# Tuning a minibinder against a bacterial thioredoxin family protein

The target is a thioredoxin family protein from bacteria.

Target sequence: MTKFVKVFGPGCLKCETLYENVKKAAEELGIETFIEKVQDIKQMALFGVFKTPGLWIDGQVVSQGEVLSVEEIKKLLSK

Starting binder: GPYLFTKNDIRVMRELQRIIRDWRRGGDPEEAIRRVLRVIRENDFDILRDPIEHYFEKALEEGDLAEMRKLLDDHAAFLAEALKRAEAQLAQ

A model of the two together, with the target as the first chain:
Amino acid sequence: MTKFVKVFGPGCLKCETLYENVKKAAEELGIETFIEKVQDIKQMALFGVFKTPGLWIDGQVVSQGEVLSVEEIKKLLSK
Amino acid sequence: GPYLFTKNDIRVMRELQRIIRDWRRGGDPEEAIRRVLRVIRENDFDILRDPIEHYFEKALEEGDLAEMRKLLDDHAAFLAEALKRAEAQLAQ
Repeated sequence: MTKFVKVFGPGCLKCETLYENVKKAAEELGIETFIEKVQDIKQMALFGVFKTPGLWIDGQVVSQGEVLSVEEIKKLLSK
Repeated sequence: GPYLFTKNDIRVMRELQRIIRDWRRGGDPEEAIRRVLRVIRENDFDILRDPIEHYFEKALEEGDLAEMRKLLDDHAAFLAEALKRAEAQLAQ
């Protein structure tokens, strides 16, 4: 089953770290993911993201304003 | 979890909307961006502060007037959505 992921933020270091952590988490779980970077503040507001970095998985914002660890993301992707 | 808005958030967002509205009525985009940044900093306003400061400061640094105008329009759209959500949240 493919997971759909959005990483919200302006491409700063925190946002890139979160993106890489998502890639690593998906790789370690052996799951197929499609990961989109969303850098547009209009889209952030439309999805309900008001702090960056934000993380959205399969229709839900699961985190905003923090850089989740690989292990934290693995738990979220496994749900 | 959902962002929790305050009455002060609404006050600051409406002030930001006035800055953008004044710009649209014939203002300098660089001046508008500097006013937006000042309001954010003076009020310690946290809603999307990181991306706004990042993009706005970069556009100022580069002197990119077209990007400044785009960013101000994007900011207006963001404020409209955020205010809608904040007003709905605080009405309940």

Every structure here, and every verdict on whether a mutation helps, hurts or preserves binding, is computed rather than measured.

## 1. Y55N

The binder's Tyr55, in helix 3, rests against the target's Pro10, Gln39 and Ile41 and hydrogen-bonds to the Gln39 backbone. Y55N is predicted to be a neutral change, so the starting design remains the running best. Asn55 only grazes Gln39, while the binder's Ile52 meets Ile41, perhaps compensating.

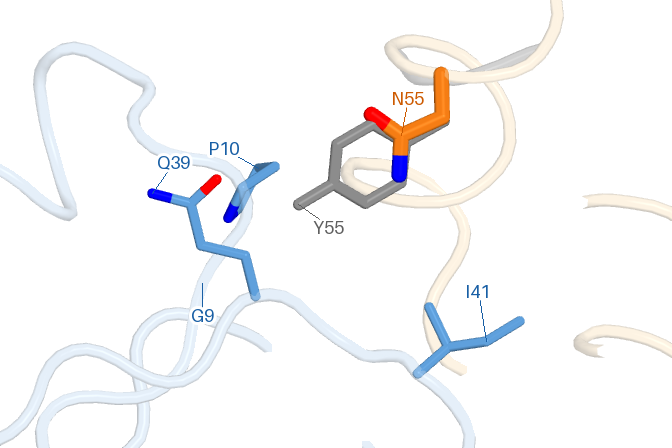
Y55N, with the old side chain gray, the new one orange, and target Gly9, Pro10, Gln39 and Ile41 blue. Here and below, any dashes link polar atoms that lie close in one sampled model; the discussion ignores those that don't recur across predictions.

## 2. Y55F

Y55F keeps the same residue's ring but removes its hydroxyl. With it installed, the design is expected to be an equivalent binder, and tyrosine stays. Phe55 touches only the target's Pro10, suggesting that the hydrogen bond to Gln39 is dispensable.

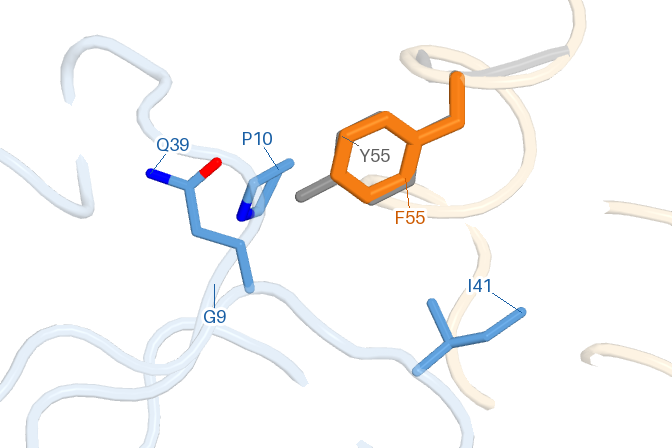
Y55F beside target Gly9, Pro10, Gln39 and Ile41.

## 3. I47V and A77I

I47V shortens a loop residue lying against the target's Phe50, and A77I enlarges a helix 4 residue touching the target's Lys42. When both are introduced, the modelled complex is tighter, and this variant becomes the running best.

Both residues keep their partners. Isoleucine may cover more of the lysine's hydrocarbon stem, but neither mutation is tested alone.

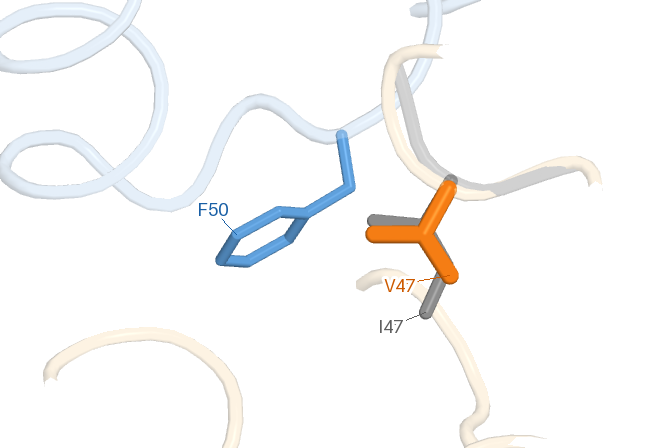
I47V beside target Phe50.

## 4. D73E and H75F

In helix 4, Asp73 has no lasting target contact and His75 just brushes the target's Ile41. After D73E and H75F, the binder shows a predicted loss in affinity relative to the running best, and both are dropped.

Neither new residue holds onto the target. The binder's Tyr3 leaves target Phe50 and Lys51, and its Leu48 leaves target Met44, so the cost may be indirect.

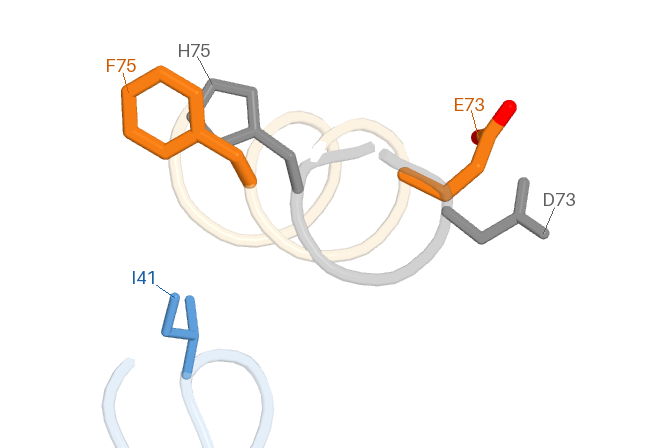
H75F and D73E with target Ile41.

## 5. D74Y and R85M

Asp74, in helix 4, forms a salt bridge with the target's Lys42, touches Ile41 and sits near the like-charged Asp40. Further along that binder helix, Arg85 hydrogen-bonds to the target backbone at Ala45 and Leu46 and leans on Phe50. Against the running best, D74Y with R85M sharply lowers predicted affinity and is discarded.

No reliable bound arrangement emerges. Losing the salt bridge and hydrogen bonds together is a plausible cause.

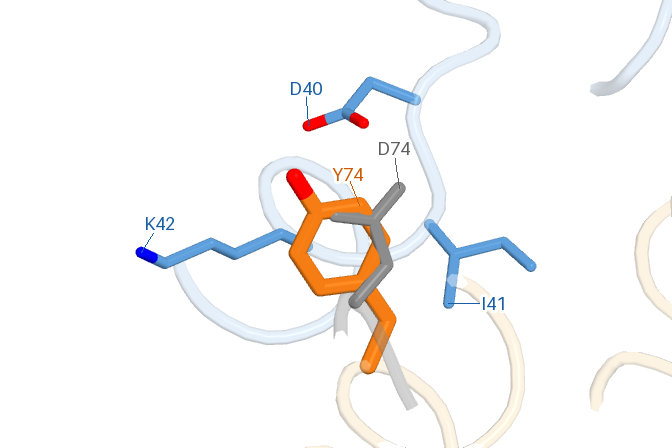
D74Y with target Asp40, Ile41 and Lys42.

## 6. L48F and E81L

The binder's loop residue Leu48 nestles against target Met44 and Phe50, with a backbone-to-backbone hydrogen bond to the latter. Glu81, in helix 4, lies against target Ala45 and Leu46. L48F with E81L greatly weakens computed affinity, and neither is kept.

Phe48 additionally reaches the target's Ile41 and Thr52, and Leu81 reaches Phe50, but the binder's Tyr3 loses its partners. The added bulk may displace neighbors: more contact need not mean a better fit.

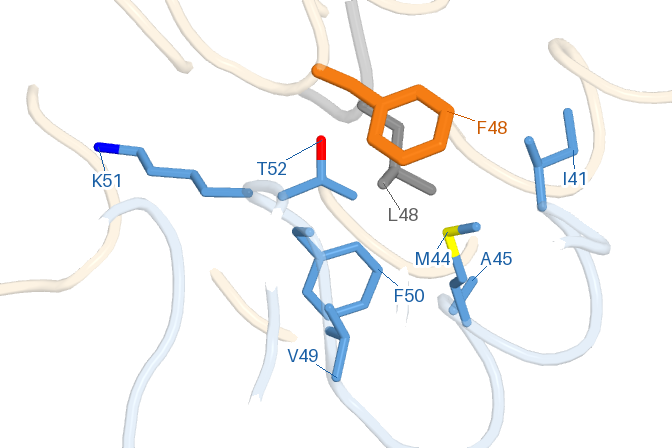
L48F among target Ile41, Met44, Phe50 and Thr52.

## 7. F5Y

Phe5, in the binder's N-terminal loop, sits against the target's Phe50. F5Y is predicted to make a far worse binder and is rejected.

Tyr5 still touches Phe50, so the contacts don't explain the drop. One possibility is that the hydroxyl sheds water without finding a hydrogen-bond partner.

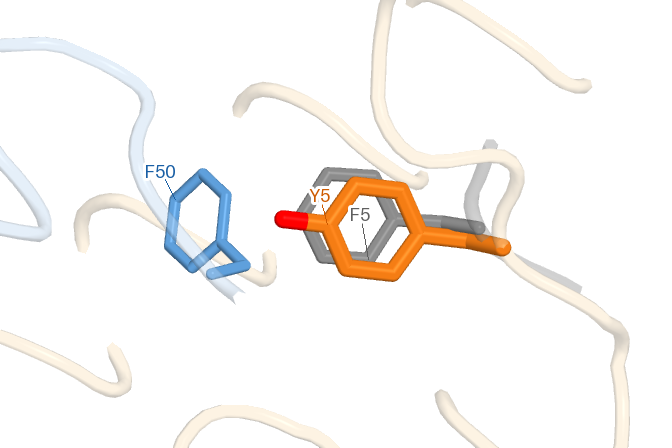
F5Y beside target Phe50.

## 8. E15I and Y55D

Glu15, in helix 1, makes no steady contact, while Tyr55 touches the target's Pro10 and Ile41 and bonds to its Gln39 backbone. With E15I and Y55D installed, predicted binding is about equivalent, and the running best stands.

Ile15 stays off the target and Asp55 scarcely reaches Gln39. Again, the ring at position 55 seems optional.

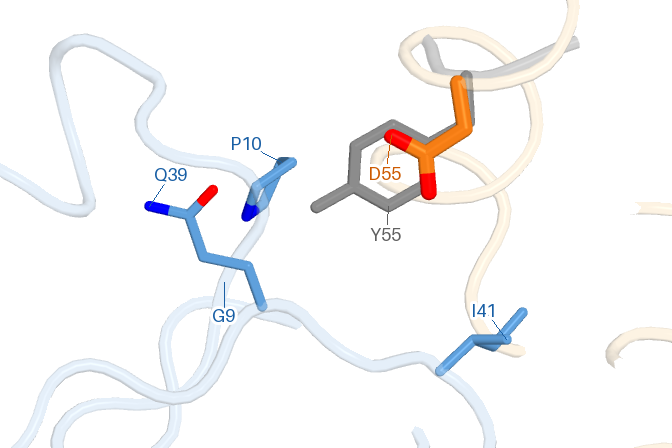
Y55D beside target Gly9, Pro10, Gln39 and Ile41.

## 9. P51A

Pro51, in helix 3, contacts the target's Pro10, Met44 and Thr52. When P51A is introduced, the complex is predicted to be tighter, making this the running best.

Ala51 retains only Pro10, but the binder's Leu48 now reaches target Ile41. Removing proline's rigid ring may let the neighboring loop settle more snugly.

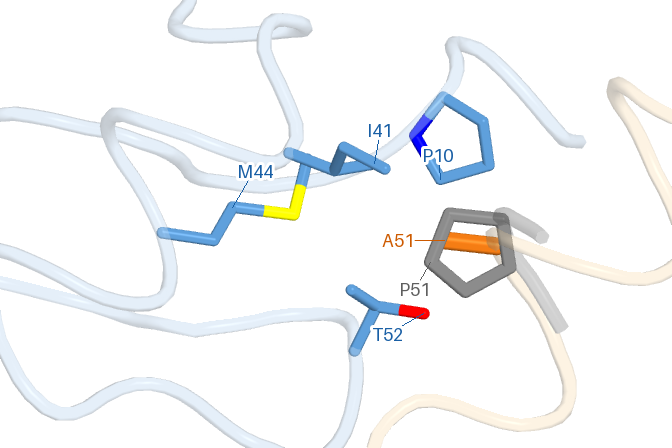
P51A among target Pro10, Ile41, Met44 and Thr52.

## 10. R85V

Arg85 reaches from helix 4 to the target's Phe50 and the backbone of Ala45 and Leu46. After R85V, the binder shows a large computed loss in affinity, so arginine stays.

Val85 still touches Phe50, but its side chain cannot donate hydrogen bonds, and the binder's Tyr3 and Leu48 both slip off that ring. Arginine probably anchors this region by binding backbone carbonyls at the end of a target helix.

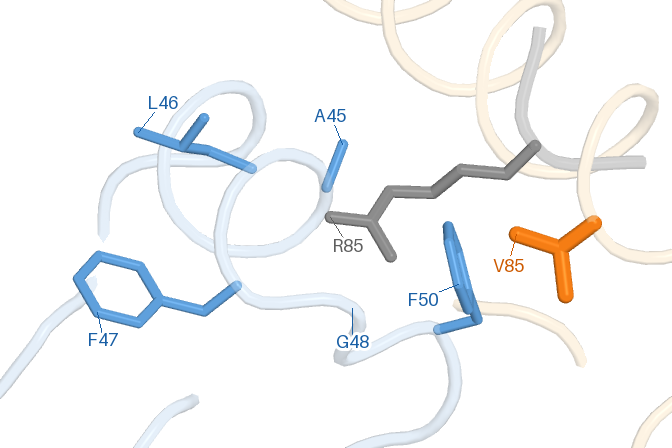
R85V near target Ala45, Leu46 and Phe50.

## 11. D74Q and E81F

In helix 4, Asp74 pairs with target Lys42, and Glu81 covers target Ala45 and Leu46. With the running best as the baseline, D74Q with E81F steeply lowers predicted affinity and is set aside.

Gln74 trades the salt bridge for a hydrogen bond to target Asp40. Phe81 extends to target Phe50, which the binder's Tyr3 leaves. Either the lost charge pair or crowding could be responsible.

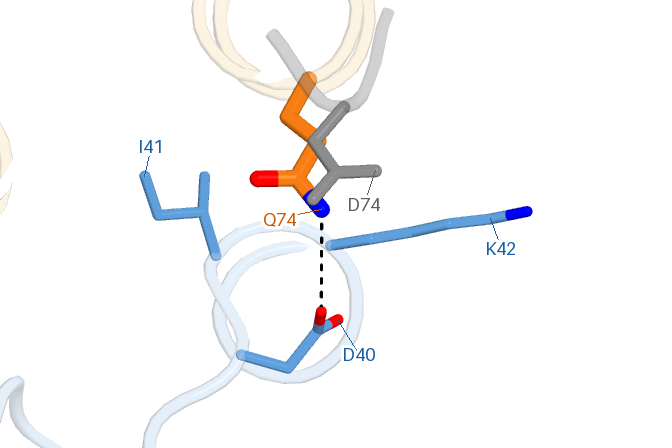
D74Q with target Asp40, Ile41 and Lys42.

## 12. E67R and K84R

Neither Glu67 nor Lys84, both in helix 4, consistently touches the target. E67R with K84R leaves predicted affinity about as it is, and the pair is not adopted. The arginines find no lasting partners either, which likely explains the indifference.

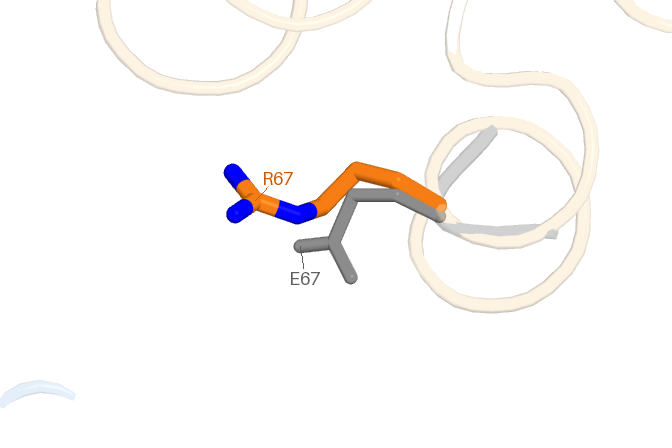
E67R, with no target residue close enough to draw.

## 13. E67R and H75Y

E67R returns at its noncontacting site, now with H75Y, which replaces the helix 4 histidine skimming target Ile41. The result is predicted to be a better binder, and both mutations join the running best.

Tyr75 and the binder's Ile52 now press against Ile41, while Arg67 stays unengaged. That hints at a role for tyrosine, though no variant isolates it. Aromatic bulk alone seems insufficient, since Phe75 makes no such contact in variant 4.

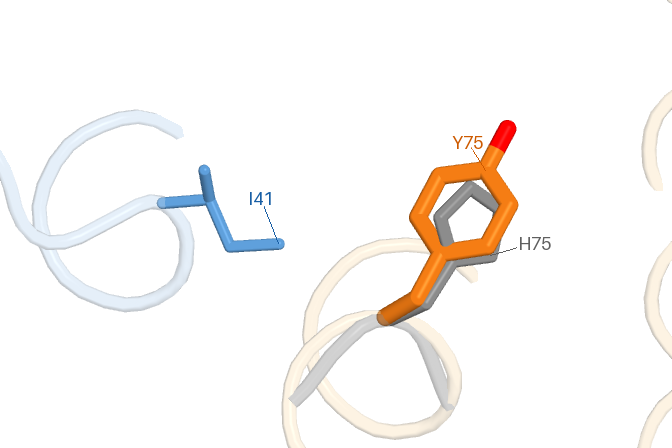
H75Y beside target Ile41.

## 14. A82I

Ala82, in helix 4, sets its methyl group against the target's Phe50. With A82I installed, the design is expected to be a far inferior binder, so alanine stays.

Ile82 touches target Ala45 as well as Phe50, but the binder's Val47 and Phe78 lose that ring. The branched side chain probably wedges open a close-fitting pocket.

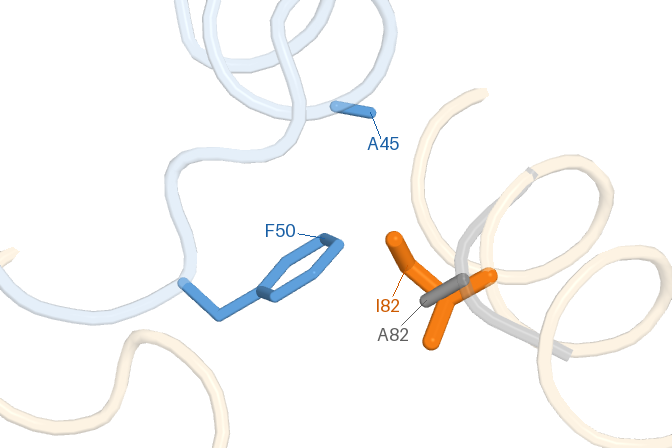
A82I beside target Ala45 and Phe50.

## 15. F78M and E81I

In helix 4, Phe78 spans the target's Ile41, Ala45 and Phe50, while Glu81 meets target Ala45 and Leu46. When F78M and E81I are introduced, the modelled complex is about as tight as before, and the running best is unchanged.

Met78 gives up Phe50, and Ile81 keeps glutamate's partners. Unlike leucine and phenylalanine at 81, isoleucine stays clear of Phe50, which may be why it is tolerated.

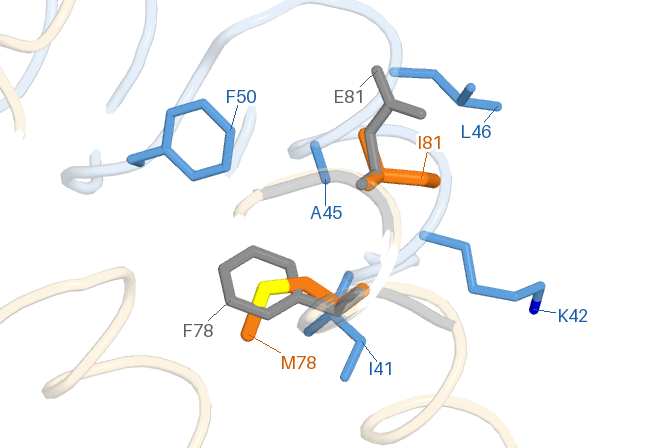
F78M and E81I with target Ile41, Lys42, Ala45, Leu46 and Phe50.

## 16. Y3H and Y55W

Tyr3, in the N-terminal loop, lies across target Phe50 and Lys51, while Tyr55 contacts target Pro10, Gln39 and Ile41. After Y3H and Y55W, predicted affinity falls far below the running best, and both are dropped.

His3 disengages, Trp55 spreads onto target Asp40 and Met44, and the binder's Leu48 no longer rests on target Ile41 or Phe50. Uncovering Phe50, overfilling the space near Ile41, or both could explain it.

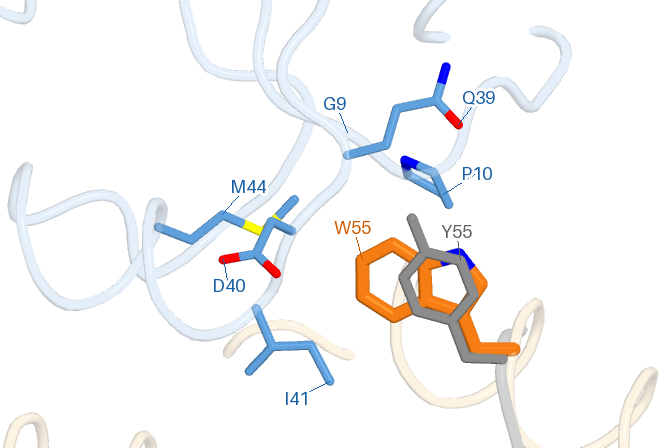
Y55W among target Pro10, Gln39, Asp40, Ile41 and Met44.

## 17. P2L and A51K

The binder's loop residue Pro2 grazes target Gln64, and Ala51, in helix 3, touches target Pro10. Relative to the running best, P2L with A51K lowers computed affinity and is not kept.

Leu2 remains peripheral. Lys51 reaches target Thr52 and hydrogen-bonds to the Gly9 backbone, but the binder's His54 and Tyr55 lose Pro10. The long lysine may push helix 3 away.

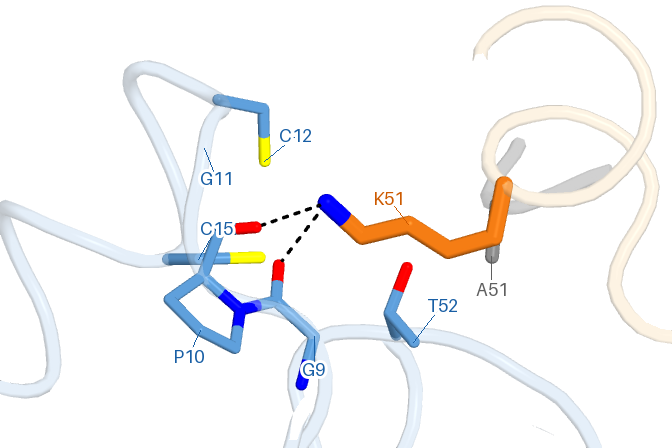
A51K near target Gly9, Pro10 and Thr52.

## What this target wants

The overall best is variant 13, carrying I47V, P51A, E67R, H75Y and A77I. It is predicted to bind far better than the start, with a confidently modelled interface.

Final binder: GPYLFTKNDIRVMRELQRIIRDWRRGGDPEEAIRRVLRVIRENDFDVLRDAIEHYFEKALEEGDLARMRKLLDDYAIFLAEALKRAEAQLAQ

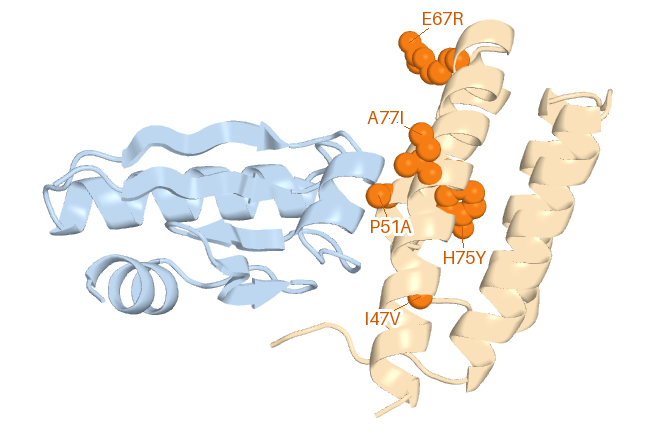
The final complex, with the target pale blue, the binder pale orange and the mutated side chains as orange spheres.

The predictions favor a close hydrophobic fit around the target's Phe50, built from the binder's Tyr3, Phe5, Val47, Leu48, Phe78 and a small Ala82. They also favor keeping the polar anchors: Arg85 to the target backbone at Ala45 and Leu46, the Leu48 backbone to that of Phe50, and probably Asp74 to target Lys42.

Near the target's Pro10 and Ile41, the preferred design has alanine at binder position 51 and tyrosine at 75, with Ile77 alongside target Lys42. Position 55 accepts smaller or polar residues, and 78 and 81 tolerate methionine and isoleucine together.

The predictions argue against a hydroxyl at 5, bulk at 82 and losing the arginine at 85. Larger residues at 48, 51 and 55, histidine at 3, and leucine or phenylalanine at 81 also look risky, though that evidence comes only from paired mutations.